# Designing a minibinder against lumazine synthase

A histidine sits just past a glycine-rich loop on 6,7-dimethyl-8-ribityllumazine synthase from Corynebacterium glutamicum, where both helices of a 65-residue minibinder meet it. All structures and outcomes here are computed: a predicted interface score decides each comparison, and nothing is measured.

Target: MAKEGLPAVELPDASGLKVAVVTARWNAEICDRLHKHAVDAGRAAGATVSEYRVIGALELPVVVQELARTHDAVVALGCVVRGGTPHFDYVCDSVTEGLTRIALDTSTPIGNGVLTTNTEEQAVERSGGEGSVEDKGAEAMVAALDTALVLSQIRATEG

Starting binder: GFDILGIFKTLEEMLEFIQMLEQELEEAEAAYAETGSPGIKQDIEYLRVELPHLRAWYERLRRNQ

Co-folded model of the target and the binder:
């Protein structure tokens, strides 16, 4: 099925890779679409995909940290829309720092598909639904798998 | 599950973060009462869901030390 208004996401051959997808429930309509698109992309690439859900974006790093020990890649998905208070910045910074730390500490690729936008409309436009300008769930999955393949190549040739 | 610190390096850091968000909720509630801002209301709704969860997570970790 063709994606309107978006270039096709080129899928790697991820046969033999295990990837986990962890997705926040907050902003459910957007997050469910991110989740579906990431899972569909990972399976279409040939990966074995495991699925997990958490309350919100703040809960993503602890679950990602655990999964990074047993998977070739992990994809973190969520949606944080700016409101009228500074908590938006606290949440966005904390999640970004946590996911980066986990990737470096575990040497496991973490696909970051946490939308951080000023408006709900901006988040919808990046969710991969009709009229979207991005498919962030699929993009995060492909980036995670591509990185896992690069790491696998390095480890096989340099060990 | 939730027996590890996630984004926090210490329980003290986790508690400080929770207290910062609790302060933010109190300030947001006062600002909403004055302004009626839908964006502030949206933040309040999020914090009211998230903070009890963070507190329960913190307490479980503290007891299991």

That histidine is the target's H87. Each candidate edits the binder and is compared with the reference, the best design so far.

## The helices around H87 and Y90

The first candidate is E24M, in helix 1, where the glutamate hydrogen-bonds to the target's T85 and touches P86 and H87. It is predicted to bind more tightly and becomes the reference. Methionine keeps those neighbours and reaches Y90, so added nonpolar contact probably outweighs the lost bond.

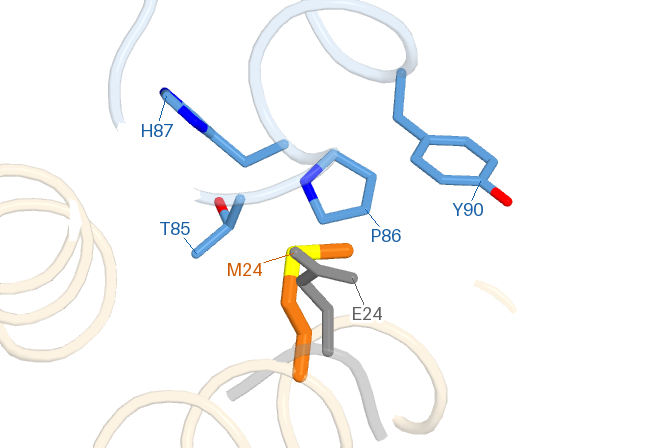
E24M beside T85, P86, H87 and Y90, with the old side chain gray, the new one orange and target residues blue. Dashes in these pictures mark polar contacts in a single prediction; the text goes by what most predictions agree on, which may be fewer bonds.

D43I/H53M changes helix 2. D43 hydrogen-bonds to the target's T85, H87 and loop backbone at G84 and T85, while H53 rests against I55. Computed binding drops sharply, leaving no reliable pose. Isoleucine cannot make aspartate's side-chain bonds, a likely cause, though H53M may contribute.

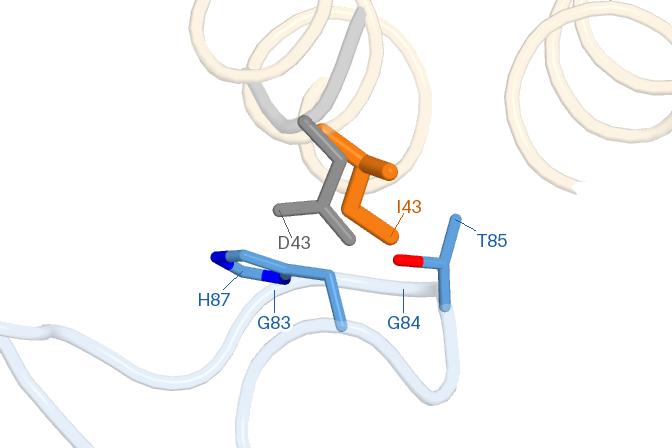
D43I overlaid on the earlier pose, with target G83, G84, T85 and H87.

In F17H/E45A, the old phenylalanine lies against the target's L58 and Y90, and the glutamate grazes W26. This is a poorer predicted binder. H17 hydrogen-bonds to Y90 but leaves L58, and A45 touches W26. Giving up hydrophobic contact may be the cost, though neighbouring contacts also shift.

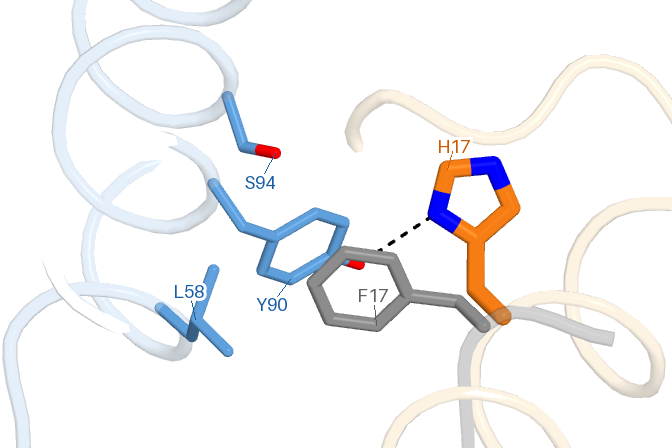
F17H with target L58, Y90 and S94.

A28Y/L54Q replaces two marginal contacts, A28 near the target's T85 and L54 near L58 and E59. The pair is far inferior by the score and cannot be placed with confidence. Such light contacts do not explain this; crowding by tyrosine or a disturbed binder core are possibilities.

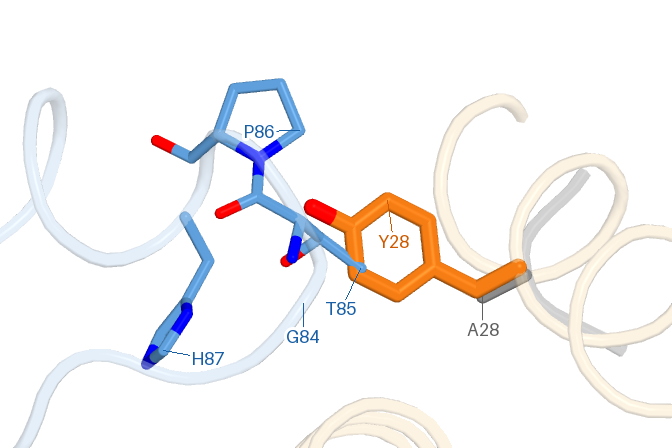
A28Y overlaid on the earlier pose, with target G84, T85, P86 and H87.

F17L/E50P alters the phenylalanine on L58 and Y90, plus a glutamate that touches L58 near the target's like-charged E59. Predicted binding is much weaker, with no dependable pose. Proline probably disrupts helix 2, and leucine may cover less surface, but their effects cannot be separated.

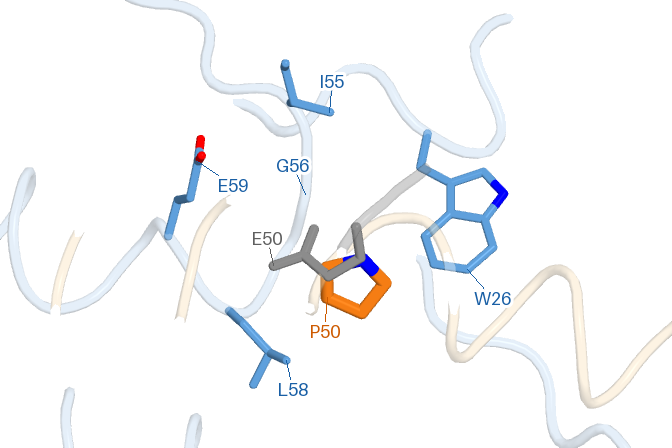
E50P with target W26, I55, G56, L58 and E59.

F17H on its own again replaces the ring against L58 and Y90. Computed binding falls steeply and the placement becomes uncertain, suggesting that this patch needs a hydrophobic partner. The contacts leave it unclear why the loss is milder alongside E45A.

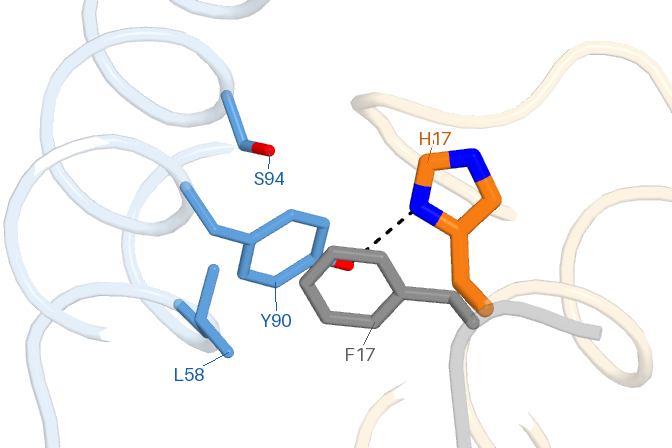
F17H alone, with target L58, Y90 and S94.

## Along the glycine-rich loop

M24Y/Q42T changes the methionine spanning the target's T85, P86, H87 and Y90, and the glutamine bonded to V81's backbone. It is a much poorer predicted binder, without a trustworthy pose. Tyrosine may be too bulky here, or branched threonine may unsettle helix 2.

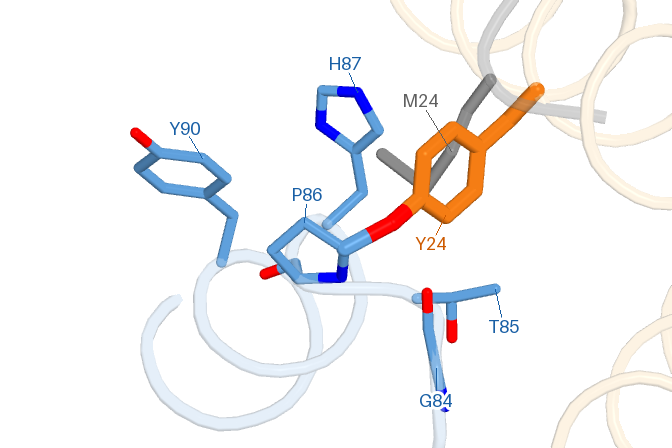
M24Y with target G84, T85, P86, H87 and Y90.

I40Y enlarges a residue that touches the target's G84. Computed binding is essentially unchanged, so the reference stays. Y40 adds contact with T85 as M24 loses it, which looks like an even exchange.

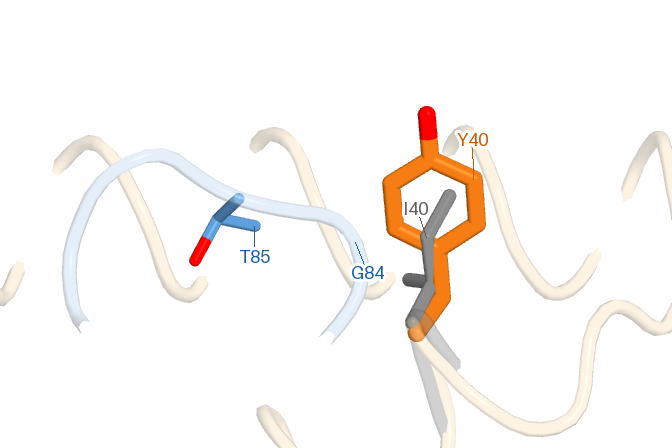
I40Y with target G84 and T85.

G6F/Q42R edits two hydrogen-bonding positions: G6, in the binder's N-terminal loop, bonds through its backbone to the target's R101, and Q42 bonds to V81. The candidate is inferior by the score. F6 touches Q65, G98, R101 and I102, and R42 only brushes W26. Both bonds vanish, as does D43's bond to H87, and the added surface apparently fails to compensate.

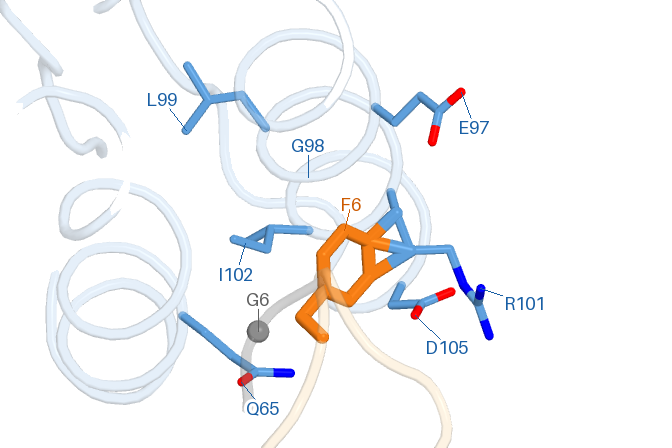
G6F with target Q65, E97, G98, L99, R101, I102 and D105.

Q42M replaces only the glutamine bonded to V81's backbone. It scores about level with the reference and is not kept. Methionine rests against V81 instead, so that bond seems dispensable.

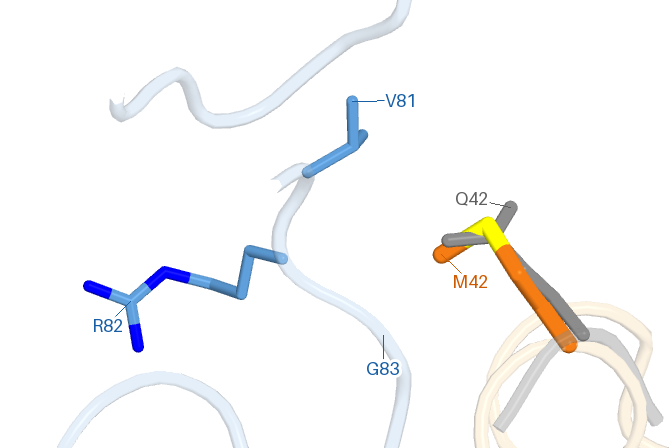
Q42M with target V81, R82 and G83.

## Between W26 and Y90

M24V/Y46H shrinks the methionine on T85, P86, H87 and Y90, and swaps the tyrosine touching the target's W26 and H87. Computed binding goes up, and both edits carry forward. V24 contacts only Y90, while H46 keeps both neighbours and hydrogen-bonds to W26.

Elsewhere, the binder's D3 forms a salt bridge with R101, L5 bonds to V62's backbone and F17 reaches S94. E50 no longer sits close to E59, and D43 loses its bond to H87. The smaller side chains may let the binder settle differently, but neither edit can claim the gain alone.

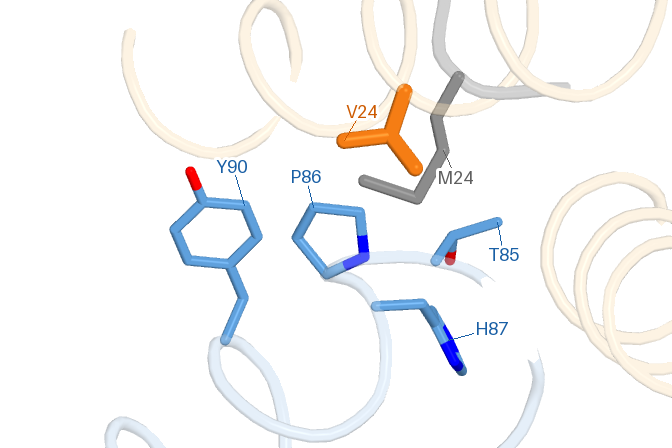
M24V with target T85, P86, H87 and Y90.

H46K replaces the new histidine against W26 and H87. The result is far inferior by the score, with no credible pose. Since both tyrosine and histidine are accommodated, the site probably prefers a ring to a flexible, charged chain.

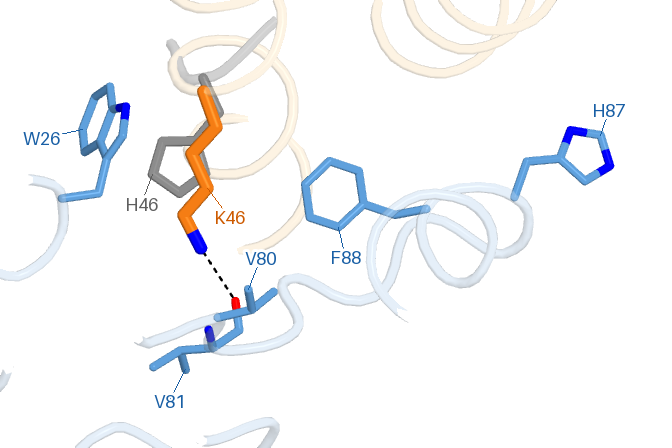
H46K with target W26, V80, V81, H87 and F88.

V49I slightly enlarges another contact with W26. Predicted binding holds steady, and valine stays. Isoleucine touches the same tryptophan and finds no new partner.

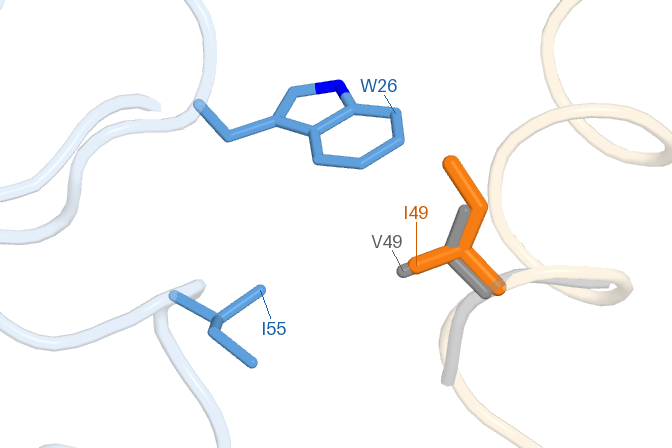
V49I with target W26 and I55.

## The N-terminal loop and the target's helices

In G6W/E50L, the glycine lies loosely near the target's P61, V62, Q65, G98, R101 and I102, while the glutamate now touches and hydrogen-bonds to H87. The candidate is predicted to bind far more weakly, and its pose is unresolved. Tryptophan could crowd the loop, and leucine cannot keep the H87 bond; either might be responsible.

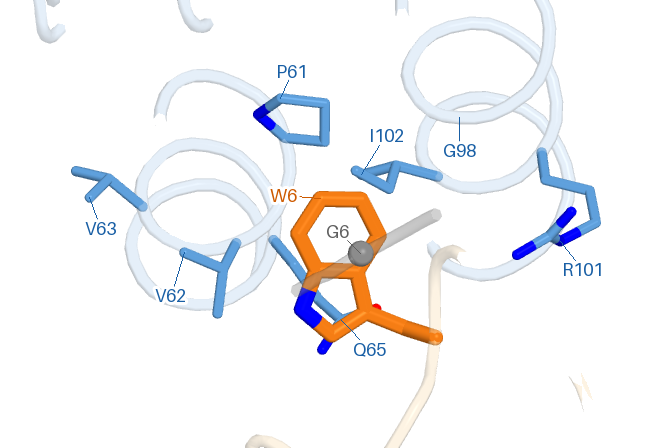
G6W overlaid on the earlier pose, with target P61, V62, V63, Q65, G98, R101 and I102.

I7M changes a loop residue that contacts the target's L58, P61 and S94 and bonds through its backbone to R101. It is superior by the score and becomes the reference. Methionine extends to V95, so an unbranched chain probably fills this hydrophobic patch better. The gain comes despite losing the D3 salt bridge and L5 backbone bond, perhaps helped by D3 leaving the target's like-charged D105.

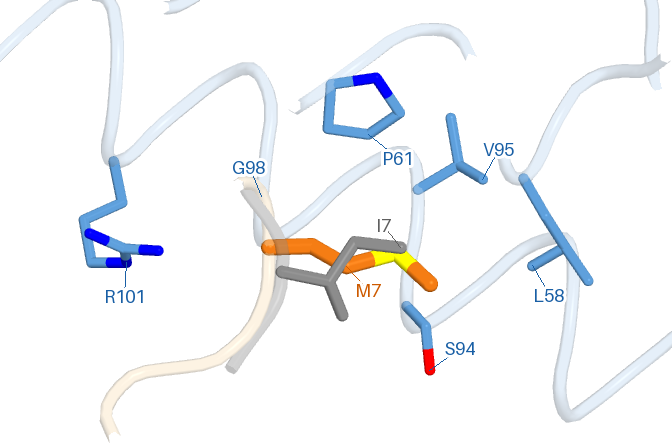
I7M with target L58, P61, S94, V95, G98 and R101.

I4L/L21F edits the isoleucine against the target's V62 and the helix 1 leucine against Y90. This is a better predicted binder, and both edits are kept. L4 adds Q65 and E66, F21 adds H87 and V91, and the binder's K9 gains a salt bridge with E97. Broader packing plausibly helps, though each edit's share is unknown.

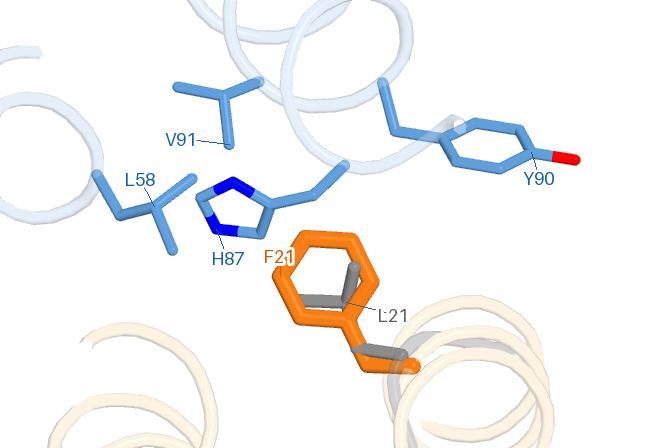
L21F with target L58, H87, Y90 and V91.

## What the target wants

The best design combines I4L/I7M/L21F/M24V/Y46H. It is far superior to the start by the score, with a confidently predicted interface.

Final binder: GFDLLGMFKTLEEMLEFIQMFEQVLEEAEAAYAETGSPGIKQDIEHLRVELPHLRAWYERLRRNQ

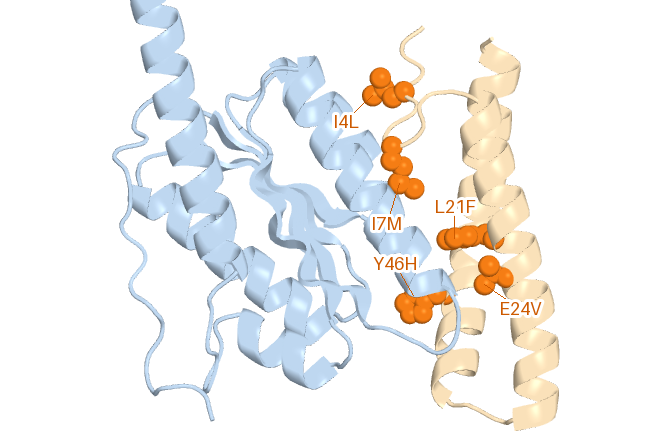
The final complex, with the target pale blue, the binder pale orange and side chains changed from the start as orange spheres.

The predictions favor hydrophobic coverage of the target's L58, P61, Y90, V91 and V95. Binder M7 and F17 have the most direct support, while F21 and L4, the latter against V62, are supported as a pair. Methionine or valine is accommodated at binder position 24.

Against the target's W26 and H87, they favor a ring at binder position 46, although H46's hydrogen bond to W26 is absent from the final model. They also support keeping D43 bonded to the G84 and T85 loop, E50 bonded to H87, and glycine at position 6, where the backbone meets R101. Those three preferences rest on paired edits and are less certain.

I40Y, Q42M and V49I make little computed difference. The clearest changes to avoid are histidine at binder position 17 and lysine at 46. Large aromatics at 6, 24 or 28 and proline within helix 2 are also suspect, though each appears only alongside another edit.